# Shaping a nanobody against the UPF0235 protein Chro_0336

The target was Chro_0336, a small cyanobacterial protein of the UPF0235 family. The site spanned its N-terminal strand, the end of a helix with the following loop, and its C-terminal tail.

Target sequence: MHKKVKVTPNSKHPAIKEEPDGSLTVHLKSPPINGKANQELIQLLAKKFEIPKTRIKIKSGLVSRQKLIEIDLN

Starting nanobody: EVQLVESGGGLVQPGGSLTLSCAASGSLGPYTLFAWYRQAPGKKRELVAGIFRSGVTFYADSVKGRFTISRDNAKNSVYLQMNSLRAEDTAVYYCAVRGGSKDSPSHWGQGTLVTVSS

In silico complex, binder last:
Amino acid sequence: MHKKVKVTPNSKHPAIKEEPDGSLTVHLKSPPINGKANQELIQLLAKKFEIPKTRIKIKSGLVSRQKLIEIDLN
Amino acid sequence: EVQLVESGGGLVQPGGSLTLSCAASGSLGPYTLFAWYRQAPGKKRELVAGIFRSGVTFYADSVKGRFTISRDNAKNSVYLQMNSLRAEDTAVYYCAVRGGSKDSPSHWGQGTLVTVSS
């Protein structure tokens, strides 16, 4: 299952907002370096959905603000 | 123990609409996800749509823009509104609930048949 996510790094307060089109806007504290933003993104999504981090993968956009997230619900 | 009962299946013409319902009884506290799956004859079961406890929804690409999942917490029920139905949507539709573990969905309904045919 896939979800489109827009990431805003370097935010003072981490947050997740669901947009009207069903995509997510995620504000991260981490800078977009050395995979830290991607690690925080997965952690916030896992907490929000109450699932293990291992069910969440970044399918595309590893170095982009626009990411496609795969959530394993099988 | 939780029990799931699907209803609303039937025969509908292409382009038509149908609403599936899934009523849950018992405690839902351990479950973080309601989902609809479907299985067409001779095919593997596939995920169609789901709604997390948080209210976030998701859809398979094949149904996005045509199907809408919603939840009524007061009735412990989840609904699948299916619009613009196609012959390819013909399947047995199953409701399922899942906890936060890595395991498969914890409980399944019996299924409700949807047939899209002219």

All structures and binding outcomes were computed rather than measured. Numbering is sequential along each chain, without an antibody scheme.

In the starting model, the binder's CDR1 met target Glu50 and Leu73, CDR2 reached from Met1 to Phe49 and Glu50, and CDR3 lay by Arg55 and the tail. Each trial mutated the reference, meaning the best nanobody so far, beginning with this one.

## The target's tail and the surface around Phe49

Trial 1 made Leu33Thr, Arg98Asn and Ser104Thr. Binder Leu33 and Arg98 had rested against target Leu73, with Arg98 also hydrogen-bonding to the tail's backbone; Ser104 had no steady partner. The prediction marked the set as affinity-reducing, and it was dropped. The variant could not be placed reliably, so a loosened hold on the tail was only a possible explanation.

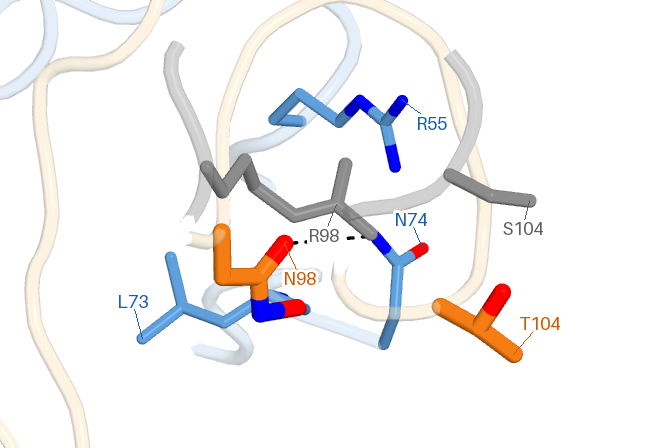
Arg98Asn and Ser104Thr near target Arg55, Leu73 and Asn74, with old side chains gray, new ones orange and target residues blue. In every panel, a dashed line is a polar contact in that particular model; only those that persist from model to model count as bonds in the text.

Trial 2 paired Gly55Arg with Val56Asn. Binder Gly55 had grazed target Glu18, while Val56 lay against Glu18 and Phe49. Weaker binding was computed, and the reference stood. No trustworthy pose emerged, but a polar amide was plausibly a poor substitute for valine beside an aromatic ring.

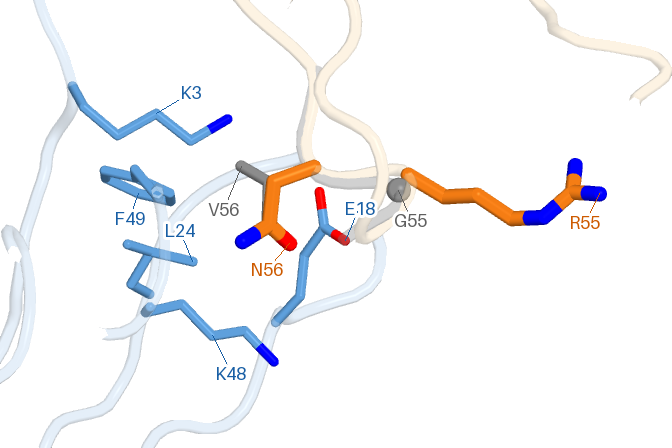
Val56Asn and Gly55Arg, laid onto the earlier pose, near target Glu18, Leu24 and Phe49.

Trial 3 combined Val56Ile, Phe58Leu and Gly100Lys. Binder Val56 had touched target Glu18 and Phe49, Phe58 had covered Met1 and Leu73, and Gly100 had skimmed the Glu50 loop. Under these mutations, predicted binding was better, and all three entered the reference.

Ile56 additionally reached target Leu24, Leu58 settled against Met1, Lys3 and Ile71, and Lys100 only brushed Glu50. New hydrogen bonds included binder Asp61 to target His2 and a backbone link from binder Ser101 to target Glu50. A closer hydrophobic fit in CDR2 may have helped, though no mutation was isolated.

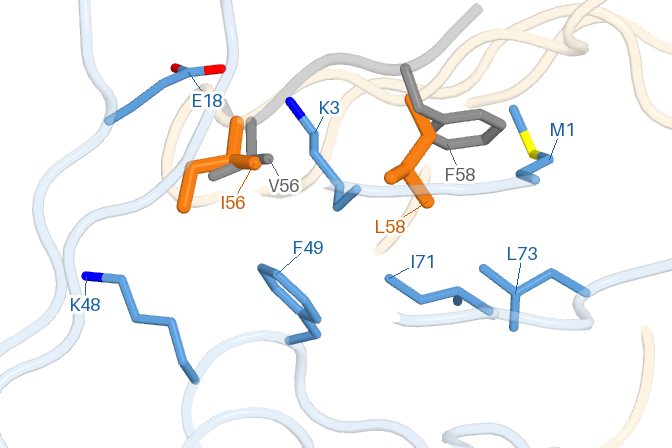
Val56Ile and Phe58Leu among target Met1, Lys3, Glu18, Phe49 and Ile71.

Trial 4 made Arg98Val and Ser101Phe. Binder Arg98 had leaned on target Leu73 and hydrogen-bonded to its backbone, while Ser101 had its backbone link to Glu50. The pair was predicted to enhance affinity and was carried forward.

Val98 made no lasting contact, but Phe101 kept the backbone link and lay against target Glu50 and Ile51. Binder Lys100 gained a salt bridge to Glu50, and Thr32 a hydrogen bond to the backbone of target Phe49. Gains along this loop probably outweighed the contacts surrendered at Leu73.

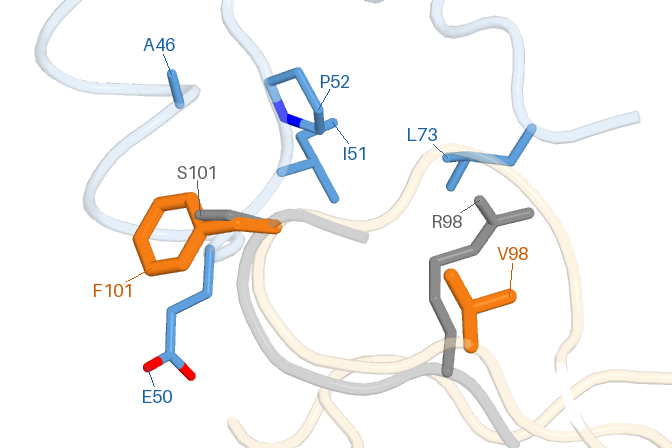
Ser101Phe and Arg98Val with target Glu50, Ile51 and Leu73.

## Where CDR2 met the helix end

Trial 5 introduced Phe52Ile, Tyr59Trp and Gly99Arg. Binder Phe52 had pressed against target Phe49; Tyr59 had only grazed Met1 and His2, and Gly99 had grazed Glu50. Far weaker binding was computed, and the set was discarded.

Ile52 still reached target Phe49 and added Lys48, while Trp59 and Arg99 made little or no contact. However, the binder's framework residues Tyr37 and Leu47 lost their hydrogen bonds to the tail, suggesting that the nanobody sat differently.

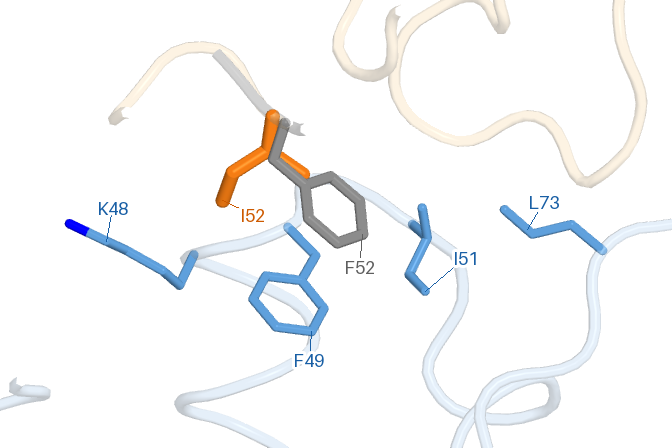
Phe52Ile beside target Lys48, Phe49, Ile51 and Leu73.

Trial 6 joined Thr32Tyr with Phe52Val. Binder Thr32 had hydrogen-bonded to the backbone of target Phe49 and touched Glu50, and Phe52 had rested on Phe49. Under this pair, modelled binding was far worse, so neither was kept. There was no dependable pose to inspect. Enlarging one side chain while shrinking the other may have spoiled the fit around Phe49.

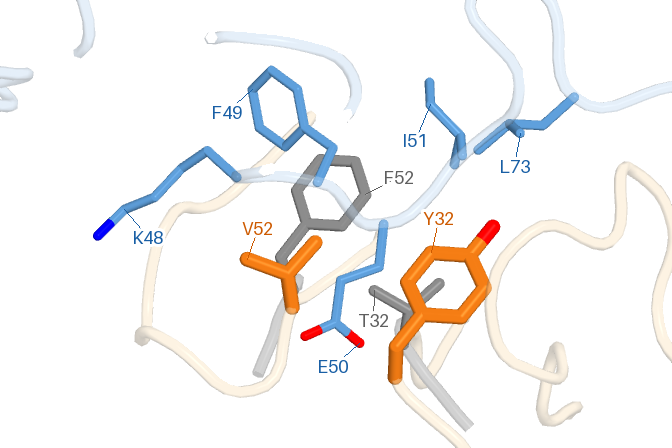
Thr32Tyr and Phe52Val near target Phe49, Glu50 and Leu73.

Trial 7 made Phe52Trp, Tyr59Arg and Pro105Arg. Beyond binder Phe52's contact with target Phe49, Tyr59 had lightly touched Met1 and His2, and Pro105 had brushed Leu73. The prediction was a large loss of affinity, leaving the reference unchanged. The variant's placement was uncertain, so contacts could not explain this, although tryptophan may have been too bulky.

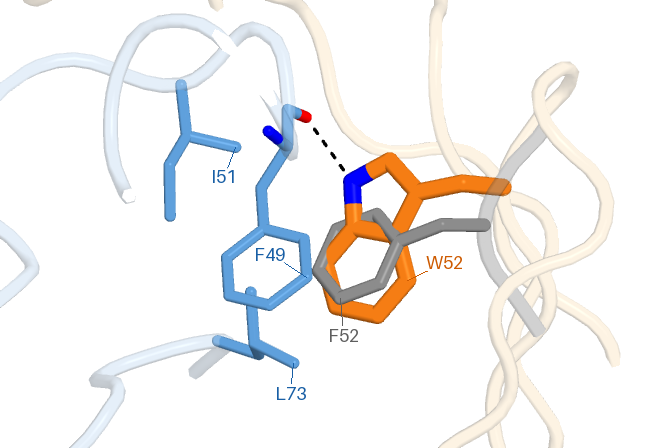
Phe52Trp with target Phe49, Ile51 and Leu73.

## CDR3 along target Glu50 and Arg55

Trial 8 combined Phe101Arg, Lys102Thr and Asp103Gly. Binder Phe101 had covered target Glu50 and Ile51, Lys102 had skimmed Pro52 and Leu73, and Asp103 had formed a salt bridge with Arg55. Computed binding was about unaltered, and the reference stayed.

Arg101 lost the ring's contacts and the backbone link to Glu50. Meanwhile, binder Thr102 hydrogen-bonded through its backbone to target Arg55, and binder Thr57 gained a bond to Glu18. Gains and losses may have roughly cancelled.

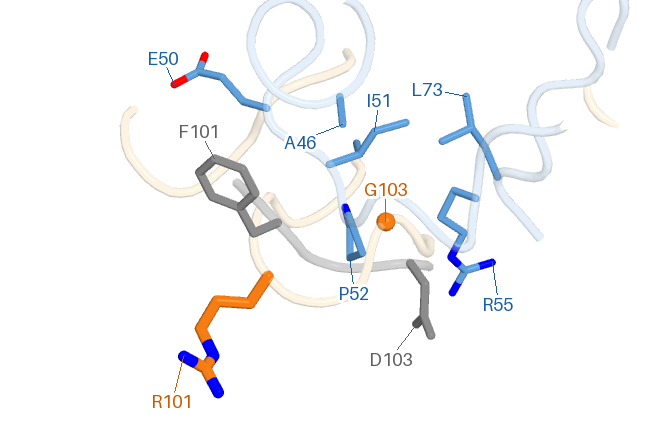
Asp103Gly and Phe101Arg near target Glu50, Ile51, Pro52 and Arg55.

Trial 9 made Arg53Ser, Phe101Tyr and Asp103Gly. Binder Arg53 had by then only grazed target Glu50, Phe101 had lain on Glu50 and Ile51, and Asp103 had paired with Arg55. With these mutations, predicted binding was better, and the variant became the reference.

Tyr101 preserved phenylalanine's contacts, Ser53 remained marginal, and Gly103 hydrogen-bonded through its backbone to Arg55. The salt bridge thus appeared dispensable, but the contacts did not reveal which change brought the gain.

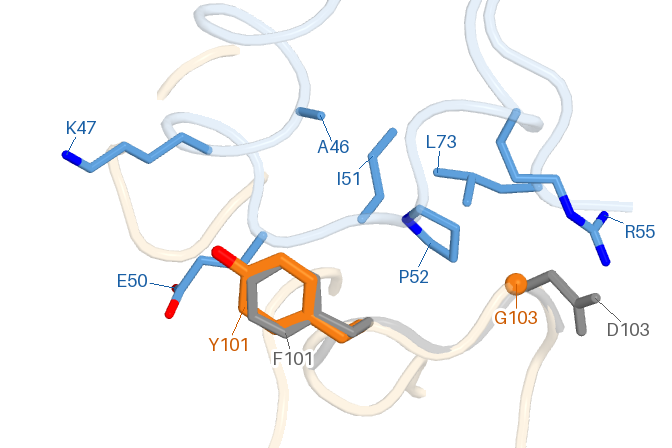
Phe101Tyr and Asp103Gly with target Glu50, Ile51 and Arg55.

Trial 10 paired Lys100Arg with Ser104Asp. Binder Lys100 had held a salt bridge to target Glu50, and Ser104 had hardly reached the tail. The pair came out as roughly affinity-neutral in the prediction and was not adopted.

Arg100 kept the bridge, while Asp104 added one to target Arg55 and a hydrogen bond to Asn74. Polar groups must shed water to pair, which may explain why extra bonds brought no clear benefit.

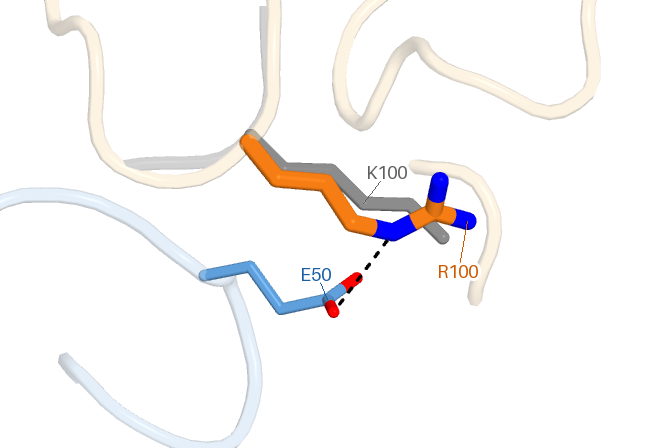
Lys100Arg beside target Glu50.

Trial 11 introduced Tyr59Arg and Lys102His. Both binder residues had been peripheral, Tyr59 by target Met1 and His2, and Lys102 by Pro52. Essentially unchanged binding was computed, and the reference was retained. The replacements also made only glancing contacts, suggesting that these positions had some latitude.

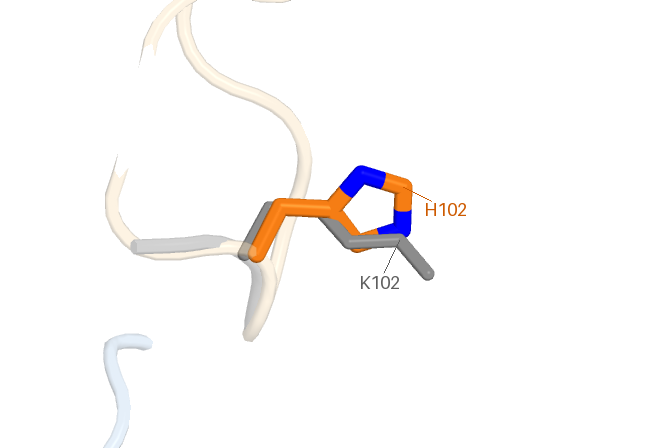
Lys102His, with no target residue close enough to be drawn.

## The binder's loops around target Phe49 and Glu50

Trial 12 made Thr32Asn, Thr57Lys and Pro105Ser. Binder Thr32 had engaged target Phe49 and Glu50, Thr57 had bonded through its backbone to Lys3, and Pro105 had brushed the tail. Under this set, predicted binding was far worse, and it was dropped.

Asn32 hydrogen-bonded to the backbones of Phe49 and Glu50, Lys57 kept its bond, and Ser105 had no steady contact. Yet binder Tyr101 lost its hold on target Glu50, and Phe52 lost Leu73. Asparagine may have made its own bonds at its neighbours' expense.

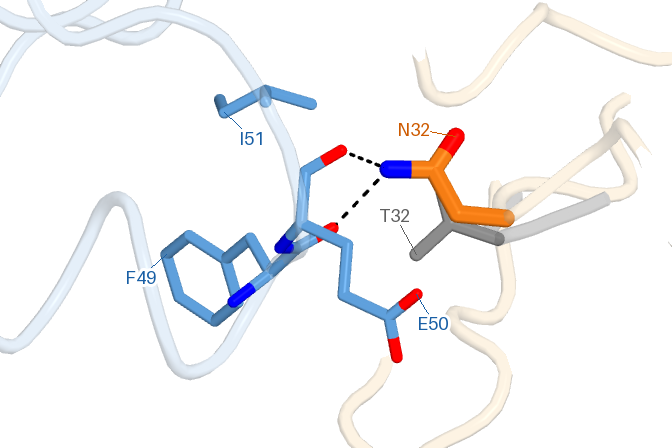
Thr32Asn beside target Phe49, Glu50 and Ile51.

Trial 13 combined Phe52Val, Thr57Arg and Tyr101Asp. Binder Phe52 had spanned target Phe49 and Leu73, Thr57 had bonded to Lys3, and Tyr101 had covered Glu50 and Ile51. The set was predicted to reduce affinity sharply and was rejected.

Val52 reached only Phe49, and Asp101 retained only its backbone link. Arg57 gained a salt bridge to target Glu18, but binder Lys100 lost its bridge to Glu50. Removing both rings, and placing an acid near Glu50, probably cost more than the new bonds returned.

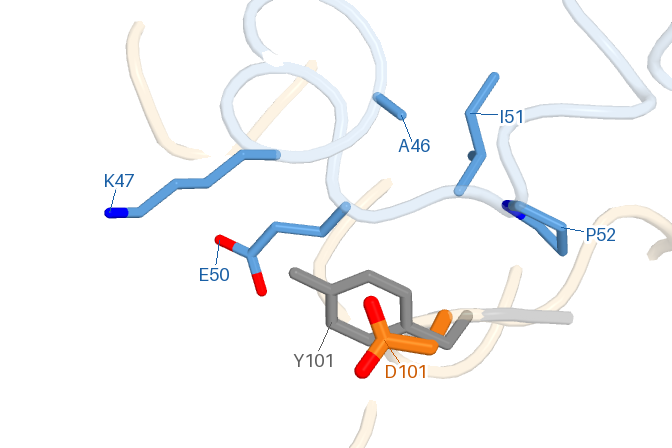
Tyr101Asp near target Lys47, Glu50 and Ile51.

Trial 14 made Phe52Tyr, Tyr101Gln and Lys102Arg. Binder Phe52 had touched target Phe49 and Leu73, Tyr101 had met Glu50 and Ile51, and Lys102 had grazed Pro52. Much weaker binding was computed, so the reference held.

Tyr52 lost Leu73, Gln101 kept just the backbone link, and Arg102 stayed peripheral. Binder Ile56 and Leu58 also lost target Leu24 and Ile71, respectively. Even an added hydroxyl may have disturbed this hydrophobic surface, though its effect could not be separated from the change at 101.

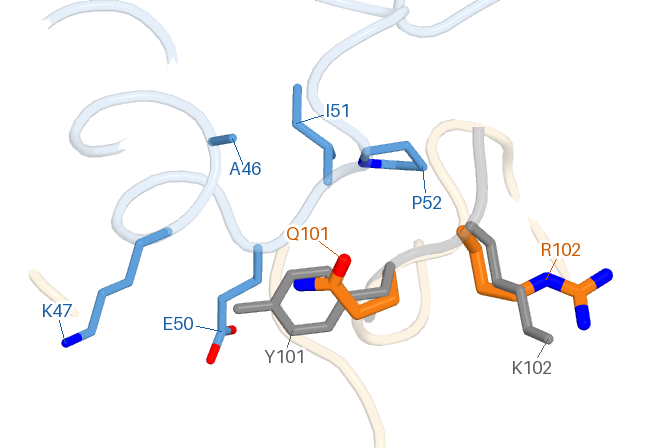
Tyr101Gln and Lys102Arg with target Glu50, Ile51 and Pro52.

## The CDR2 flanks, by target Lys48 and the strands

Trial 15 paired Ser54Trp with Lys102Leu. Binder Ser54 had scarcely touched target Lys48, and Lys102 had scarcely touched Pro52. With this pair, modelled binding was far worse, and neither was carried forward.

Trp54 lay against target Lys48 and Phe49, while Leu102 remained marginal. Binder Phe52 lost target Leu73, however, and Tyr101 lost Ile51. The large indole may have wedged the established contacts apart.

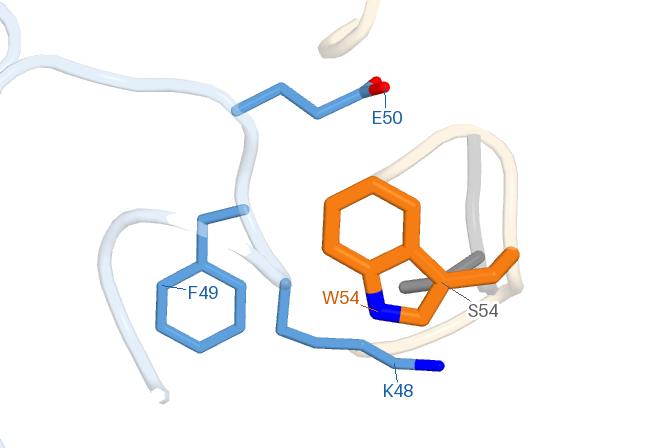
Ser54Trp beside target Lys48, Phe49 and Glu50.

Trial 16 introduced Thr32Tyr, Leu58Ile and Gly103Tyr. Binder Thr32 had engaged target Phe49 and Glu50, Leu58 had rested on Met1 and Ile71, and Gly103 had bonded to Arg55. The prediction classed the set as strongly affinity-reducing, and it was set aside.

Tyr32 contacted target Ile51, Leu73 and Arg55 instead, Ile58 traded Ile71 for Leu73, and Tyr103 leaned on Arg55 without the backbone bond. Binder Tyr37 and Asp61 lost their hydrogen bonds, suggesting that the added bulk had shifted the interface.

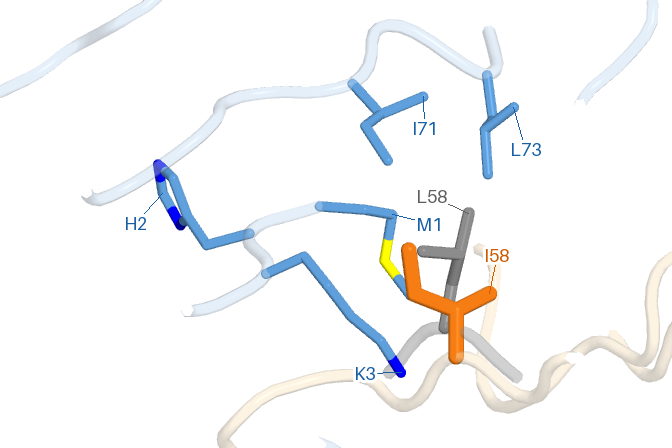
Leu58Ile among target Met1, His2, Lys3, Ile71 and Leu73.

Trial 17 made Ile56Asp, Tyr59Ala and Gly103Lys. Binder Ile56 had nestled among target Glu18, Leu24, Lys48 and Phe49, Tyr59 had skimmed Met1 and His2, and Gly103 had bonded to Arg55. Weaker binding was computed, and the reference remained.

Asp56 formed a salt bridge with Lys48 but lost Leu24 and sat near the similarly charged Glu18. Lys103 touched Arg55 without the backbone bond, and Ala59 stayed peripheral. Charge in a partly hydrophobic hollow was a likely liability, consistent with the asparagine of trial 2.

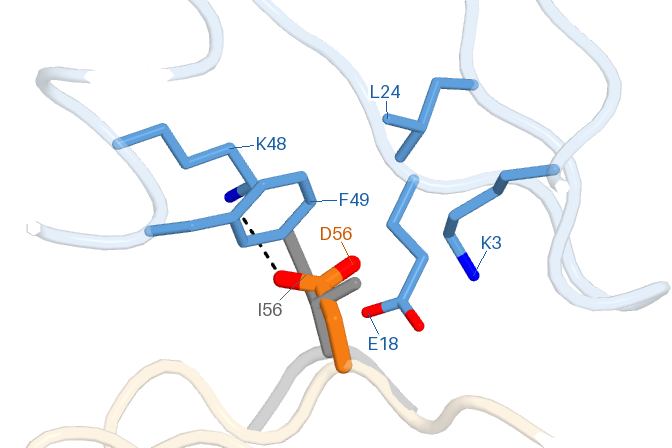
Ile56Asp with target Glu18, Leu24, Lys48 and Phe49.

## The interface as a whole

The best design was that of trial 9, carrying Arg53Ser, Val56Ile, Phe58Leu, Arg98Val, Gly100Lys, Ser101Tyr and Asp103Gly. Its predicted binding was far better than the starting nanobody's, and its interface was modelled with confidence.

Final nanobody: EVQLVESGGGLVQPGGSLTLSCAASGSLGPYTLFAWYRQAPGKKRELVAGIFSSGITLYADSVKGRFTISRDNAKNSVYLQMNSLRAEDTAVYYCAVVGKYKGSPSHWGQGTLVTVSS

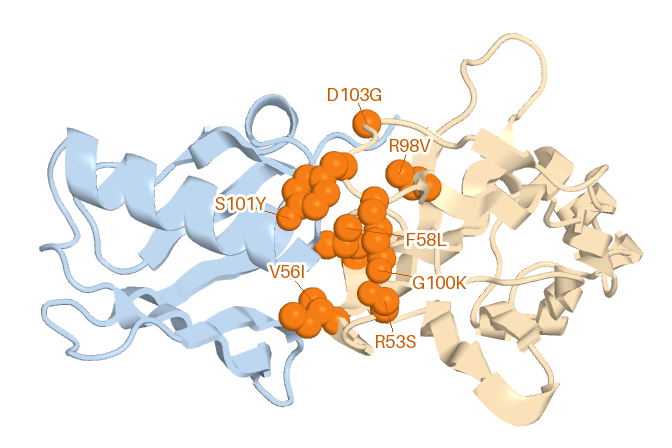
The final complex, with the target pale blue, the binder pale orange and side chains that differ from the start as orange spheres.

The predictions favored a hydrophobic CDR2 surface: binder Phe52 across target Phe49 and Leu73, Ile56 by Leu24 and Phe49, and Leu58 on Met1 and Ile71. Every variant replacing Phe52 fared far worse, although each carried other mutations too.

Around target Glu50 they favored the binder's small, polar Thr32, a positive charge at 100 and an aromatic ring at 101, though arginine at 101 was tolerated in one combination. Glycine sufficed at 103, beside target Arg55. Hydrogen bonds from binder Tyr37 to the target's tail, and from Thr57, Asp61 and Lys64 to its N-terminal strand, completed the interface.

The predictions disfavored combinations with larger residues at binder positions 32 or 54, polar or acidic ones at 56, positive ones at 57, or tyrosine or lysine at 103. Above all, they favored preserving the fit around target Phe49 and Glu50 over adding bonds or bulk at its edges.